# Computed Substitutions in a 72-Residue Minibinder against an *Arcella* Hydroxylase Domain

## The target and its binding site

The target was an aspartyl/asparaginyl/proline hydroxylase domain-containing protein from the amoeba *Arcella intermedia*; the sequence used may be a single domain of it.

Target sequence: MNTNCIVETISSSTTGNWKAIYLVKEGVRQKTTLFENTINFLSSFTYQSTKLITDCSIGYAYFSTIEPKTHILPHCGPCNLKLRVHLPISLPQDEQACWISVGNERKNWKEGELLVFDDSFVHEVKNDSSEERVVLVFDIWHPDLLQSEIGHLQQFPL

Starting minibinder sequence: LSPAIKNPYRAFPDRPGEISSEDAELLRLFILLERRRPPATDDPEPLRLYDQAEEAIDARDPARAAELIERL

A model of the two together, with the target as the first chain:
Amino acid sequence: MNTNCIVETISSSTTGNWKAIYLVKEGVRQKTTLFENTINFLSSFTYQSTKLITDCSIGYAYFSTIEPKTHILPHCGPCNLKLRVHLPISLPQDEQACWISVGNERKNWKEGELLVFDDSFVHEVKNDSSEERVVLVFDIWHPDLLQSEIGHLQQFPL
Amino acid sequence: LSPAIKNPYRAFPDRPGEISSEDAELLRLFILLERRRPPATDDPEPLRLYDQAEEAIDARDPARAAELIERL
């Protein structure tokens, strides 16, 4: 990945090395041009005229890299109003060595498959492999929300 | 103002809402393409391939896009 953008280290509840390149923070497009086509394509996903990903005012979009032996300890997100999506970008060859647990269910990322979870459940991530794991993370409003509810949340954020 | 969540207790929902498998593949291809943007040089061919791959993604043709990206 091109390193002309700002790479941020995420230190909360983490042993090892967890880094992010943010594209969208709380619905606000970040000031980088390195991923302009990626951000534009993310903004093209719509539901009932709402930009599904970039208008999620409580959500983020970022590349998430965890190095070998990194452990993101059990934690949960702030609310149940969104879902979190992982799109695998670069996975270790040993897919079983890198896992996520959400609500006591464990899964591994698979090339070509989105992994969707409710991050309000307690979740934990471990990379027991010898390679980096890179996913694109993006949040979407929970599909059970009504458009009127989304409109209210965008005007009066949490 | 908590909204009514009809099925709130699934750690791994079956669907990402309105994002299809095709949308996910096209997004992945855009990411790969942007990582392979050619440097500025006198040779126009890599940039032509880049533009063709971008056009294939815009036309929602992931097989064509993947082929072109592989040649970059």

The site on the target was largely greasy. Strand residues such as L83, V85, V102, F117 and L136 formed its floor, with F41 and L42 on a neighbouring helix. Polar and charged groups lay around this surface, among them N37, T38, D118, D144 and E149. The binder met it with a long N-terminal loop and its first helix, while its second helix contributed little beyond a hydrogen bond from E54 to the target's N37.

Both structures and outcomes were computed, not measured: effects on binding were predicted by scoring interfaces that had themselves been modelled.

## The N-terminal loop near D118 and D144

The first mutant carried A11F, in the binder's N-terminal loop. This substitution was predicted to be very harmful, and the starting design remained the baseline. A11 had rested against the target's V102 and F121, its backbone hydrogen-bonded to that of D118. No reliable placement was obtained for F11. Phenylalanine is much larger than alanine, so crowding is a plausible reason.

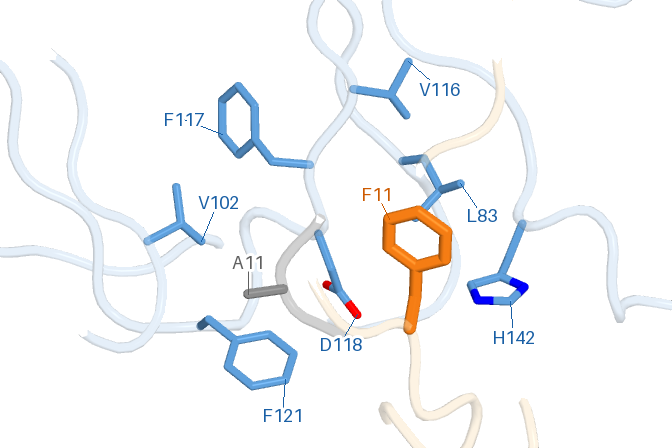
A11F near target residues V102, D118 and F121, laid onto the earlier design's pose, with the old side chain in gray, the new one in orange and the target's residues in blue. These views use one predicted model apiece and draw its polar contacts as dashes; some don't hold up in repeat predictions, and the text doesn't count them.

The next mutant combined K6I, in the same loop, with Y50S on helix 2. Together they were expected to reduce affinity greatly, so the baseline did not change. K6 had touched the target's D144 and hydrogen-bonded to it through its backbone; Y50 had only grazed N37. Neither new residue could be placed with confidence. Losing lysine's positive charge beside an aspartate may have contributed, but the pair was not separated.

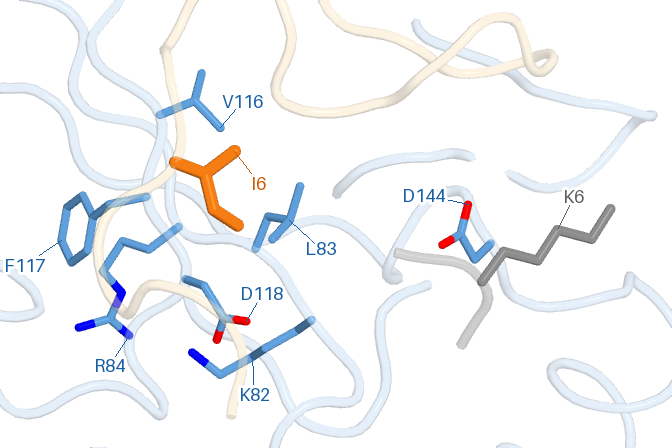
K6I near target residues D144, D118 and F117, laid onto the earlier design's pose.

## Helix 1 beside the target's helical residues

R15K, in the loop, was then paired with E34R, on helix 1. The modelled interaction became weaker, and the mutant was not carried forward. The E34 side chain had hydrogen-bonded to the backbone of the target's E36, N37 and T38 and to the T38 side chain. R34 kept only a hydrogen bond to the backbone of L34, a loss that probably mattered. K15, like R15 before it, had no firm contact with the target.

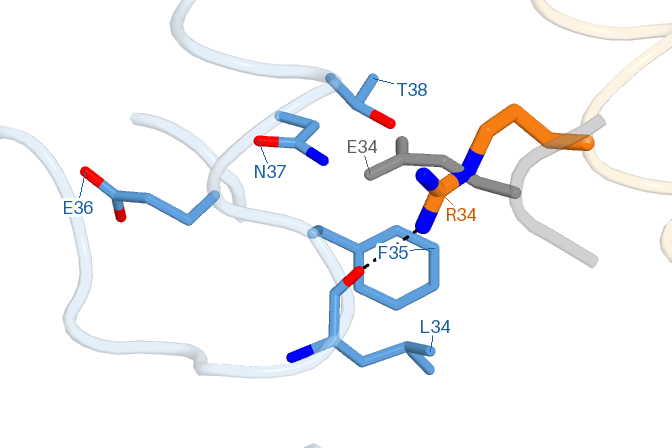
E34R near target residues L34, E36, N37 and T38.

D23S changed a residue at the start of helix 1. Alone, it was predicted to be severely harmful, leaving the baseline in place. D23 had lain against the target's F45, and S23 had no dependable modelled position. Serine is smaller and uncharged, but the single contact with F45 does not explain so large an effect.

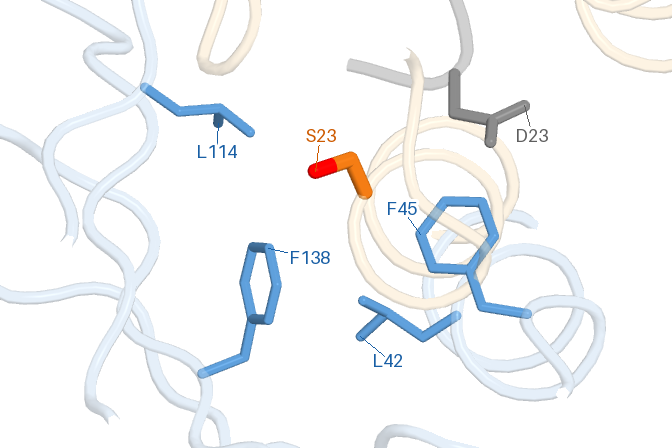
D23S near target residues F45, L42, L114 and F138, laid onto the earlier design's pose.

## The loop leading into helix 1

F12L was tested with Y50F. This mutant was expected to bind less tightly, and the baseline stood. F12 had been buried among the target's V102, E105, K107, L115 and F117. In a shifted pose, L12 made only glancing contact with Y47, L114 and I140, and the binder's P3 and I5 lost contacts too. The smaller, non-aromatic leucine probably filled the space less well. Y50F gave up only a slight contact with N37, although its share was not isolated.

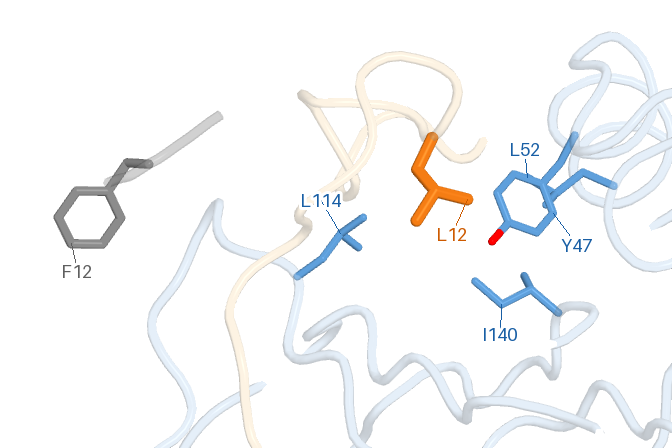
F12L near target residues Y47, L52, L114 and I140, with the old binder laid onto the new pose.

L1Q, at the binder's first residue, was joined to L26F on helix 1. The modelled interaction weakened drastically, so neither substitution was kept. L1 had touched the target's H152, and L26 had rested on F41. Neither replacement had a trustworthy position. Polar glutamine may suit a greasy contact poorly, and phenylalanine may be too bulky, but the result cannot be divided between them.

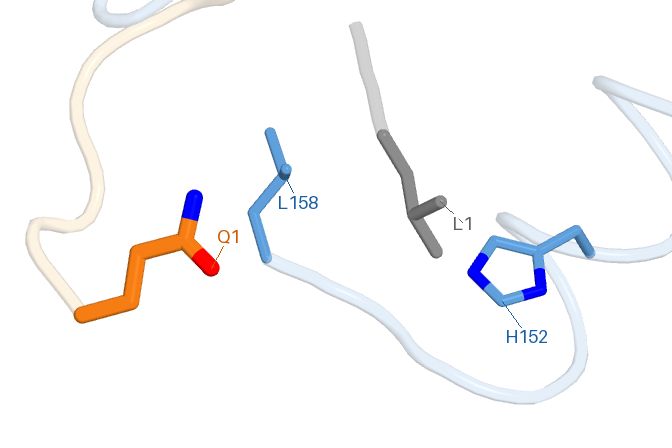
L1Q near target residues H152 and L158, laid onto the earlier design's pose.

P8W was made alone, again in the N-terminal loop. A large loss of affinity was predicted, and the starting design stayed the baseline. P8 had only brushed the target's D118 and F121. With tryptophan the binder adopted a different pose, in which W8 grazed P78 instead. The much larger side chain may not have been accommodated in the original arrangement.

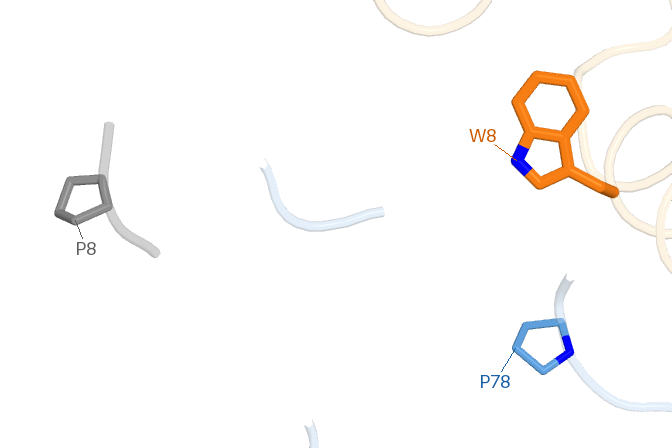
P8W near target residue P78, with the old binder laid onto the new pose.

P16A trimmed a proline further along the loop. It, too, was predicted to be strongly harmful and was set aside. P16 had packed against the target's L114 and V116, whereas A16 could not be placed reliably. Alanine offers less nonpolar surface, which may have weakened this part of the loop.

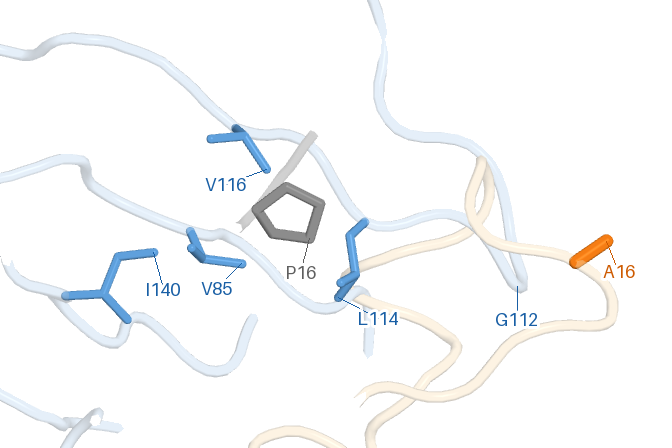
P16A near target residues L114, V116, V85 and I140, laid onto the earlier design's pose.

## Helix 1 around N37 and F41

E34Y on helix 1 was combined with E54L on helix 2. The pair was expected to reduce affinity sharply, and the baseline was unchanged. Both glutamates had hydrogen-bonded to the target, E34 to the E36–T38 stretch and E54 to N37. The new residues had no confident positions. Replacing two charged side chains probably cost polar contacts, though neither effect was isolated.

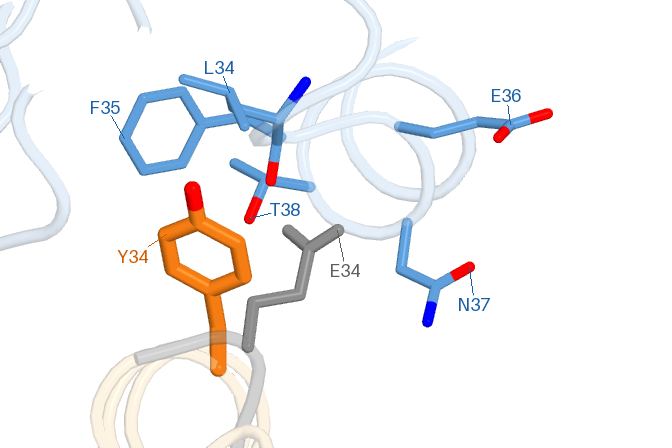
E34Y near target residues F35, E36, N37 and T38, laid onto the earlier design's pose.

L26I and F30Y introduced two modest changes on helix 1. Together they were expected to enhance affinity, and the double mutant became the new baseline. I26 still rested on the target's F41, and Y30 still met N37 and F41, just as their predecessors had. The pose shifted, bringing D23 against F41 while P3 and I5 lost contacts with L81 and L145. These contacts do not explain the gain, and the credit cannot be assigned to either substitution.

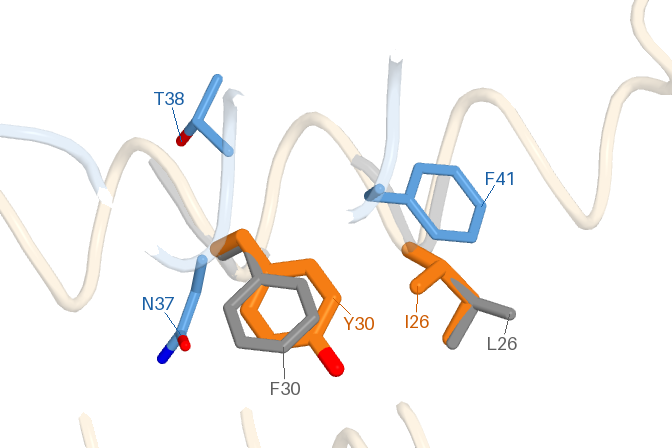
L26I and F30Y near target residues N37, T38 and F41.

## The strand surface beneath the binder

G17P was introduced into this new baseline, just before helix 1. The modelled interaction grew stronger, so P17 was carried forward too. G17 had merely brushed the target's I140; P17 packed against V85, L114 and F138. The added nonpolar surface plausibly suited these greasy neighbours. In the shifted pose A11 regained its contacts with V102 and D118 and P3 reached L153, while I19 and A24 lost contact with L114.

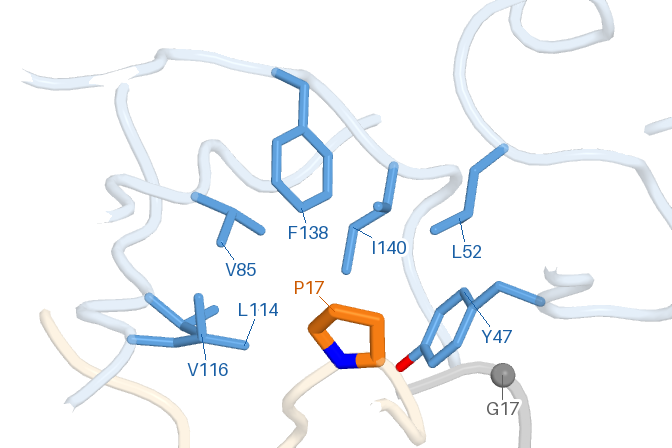
G17P near target residues V85, L114, F138 and I140, with the old binder laid onto the new pose.

P8R was next combined with I31T, on the inner part of helix 1. The mutant was predicted to be harmful, and the G17P design remained the baseline. I31 had packed against the target's T38, F63, I89 and L136. T31 gained hydrogen bonds to T38 but lost contact with L136. A smaller, more polar residue was probably a poor exchange on this greasy surface. R8 grazed F121 much as P8 had, but its effect was not separated.

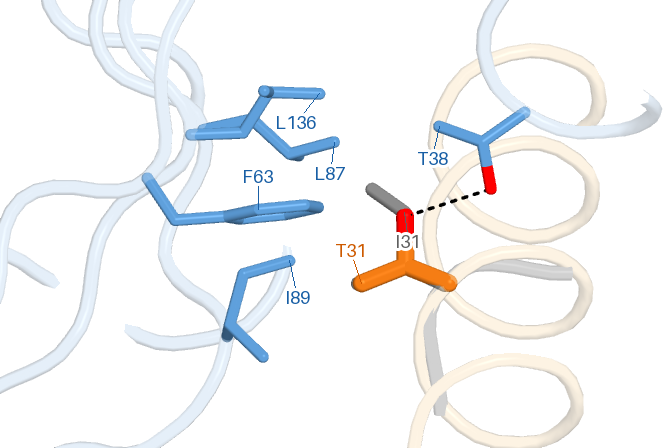
I31T near target residues T38, F63, I89 and L136.

## Position 34 and the T38 edge

E34N was paired with P39L, which lies beyond helix 1. The outcome was a large predicted loss of affinity, and neither was retained. N34 kept a hydrogen bond to the target's T38 side chain but lost those to the backbone of E36, N37 and T38. Asparagine is shorter and uncharged, which may account for the lost bonds. Residue 39 had no firm contact with the target before or after.

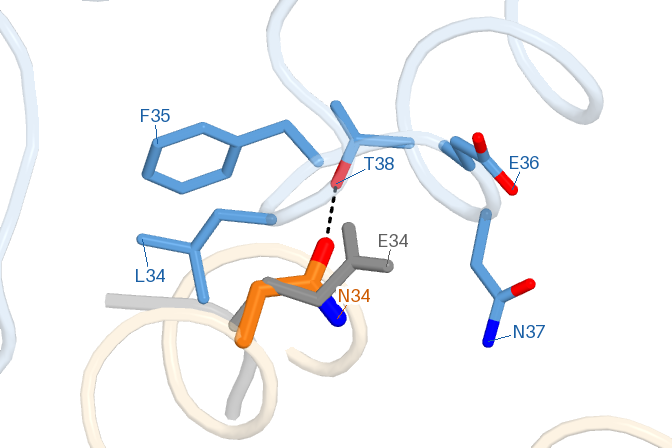
E34N near target residues F35, E36, N37 and T38.

K6R in the loop then accompanied a return to E34R, now in the improved design. This pair was also expected to weaken binding greatly, so the baseline held. R6 made firmer contact with the target's D144 than K6 had, including a backbone hydrogen bond. R34, however, only grazed L34, N37 and T38, making none of E34's hydrogen bonds. That loss probably outweighed the gain at D144.

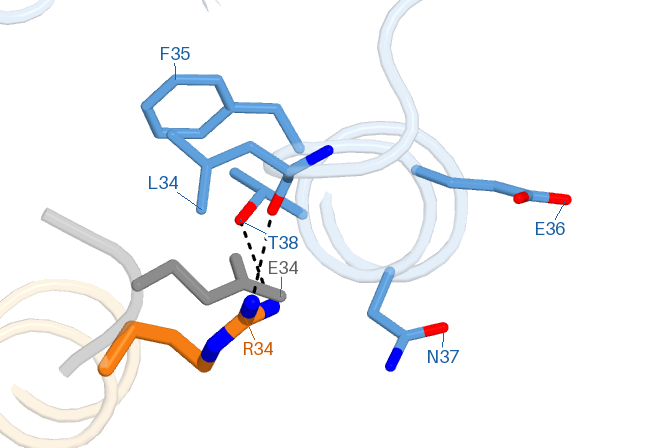
E34R near target residues L34, E36, N37 and T38.

E34Y was now examined by itself. It was predicted to be highly harmful, and E34 stayed in the baseline. Y34 still packed against the target's F35 but made no hydrogen bonds to E36, N37 or T38. An aromatic ring evidently did not replace the carboxylate's polar contacts in the model. Elsewhere, R15 lost its salt bridge with D144.

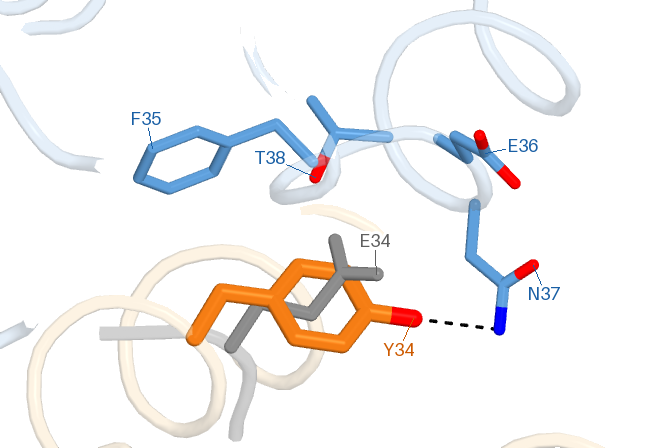
E34Y near target residues F35, E36, N37 and T38.

## The loop edge near H142

P8T, in the N-terminal loop, was combined with P39I. The modelled interaction became weaker, and the baseline was kept. P8 had barely met the target's F121, whereas T8 packed against H142 and hydrogen-bonded to it. Meanwhile, P3 lost L153, and E34 lost its hydrogen bonds to the backbone of E36 and N37. The new polar contact probably did not compensate. I39, like P39, had no steady contact.

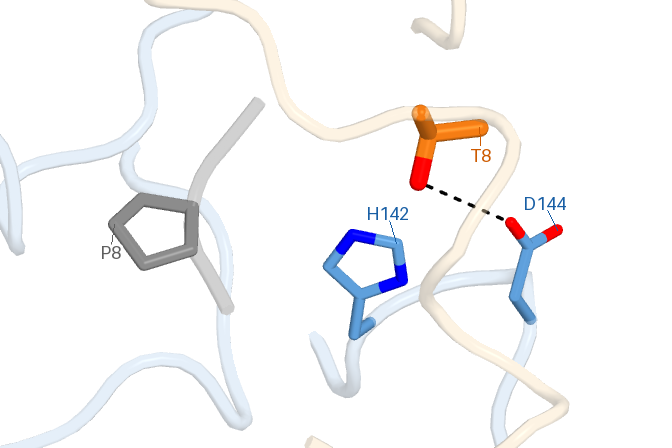
P8T near target residues H142 and D144, with the old binder laid onto the new pose.

## The final design

The best design was therefore the starting minibinder with L26I, F30Y and G17P. Its predicted affinity was far better than that of the start, and its interface was modelled with confidence.

Final minibinder sequence: LSPAIKNPYRAFPDRPPEISSEDAEILRLYILLERRRPPATDDPEPLRLYDQAEEAIDARDPARAAELIERL

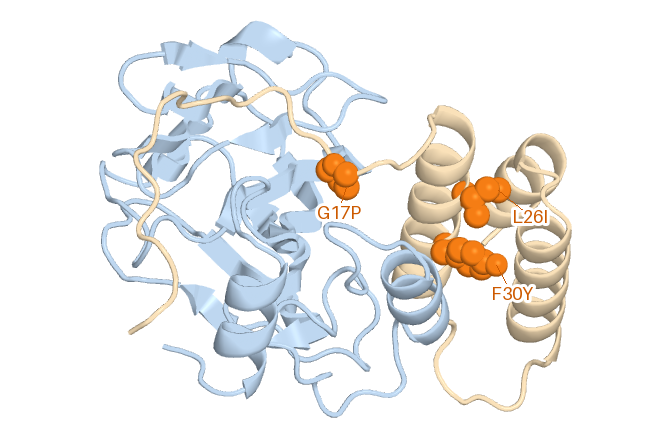
The whole final complex, with the target in pale blue, the binder in pale orange and the side chains that differ from the start as orange spheres.

## What this target favors in a binder

The predictions favored glutamate at binder position 34, where its side chain could hydrogen-bond along the target's E36–T38 stretch. Every mutant with arginine, asparagine or tyrosine there fared worse, and tyrosine did so even alone.

In the loop, they favored a small residue at 11, since phenylalanine was strongly disfavored, and proline at 16 rather than alanine. Proline at 17 was preferred to glycine, in keeping with the greasy surface around V85, L114 and F138. Proline at 8 was also favored: tryptophan was harmful alone, while arginine and threonine were tested only alongside other changes. Aspartate at 23 was clearly preferred to serine, for reasons the contacts leave open.

Other preferences are less certain. An aromatic residue at 12 and a bulky nonpolar one at 31 fit the greasy floor, but their replacements were tested only in pairs. Isoleucine at 26 and tyrosine at 30 were favorable together, with their separate effects unknown. Positions 1, 6 and 15 remain unresolved for the same reason.

Overall, the predictions favored nonpolar side chains over the strands and a carboxylate beside N37 and T38. They advised against oversized residues at 8 and 11, and against giving up E34's hydrogen bonds for a contact elsewhere.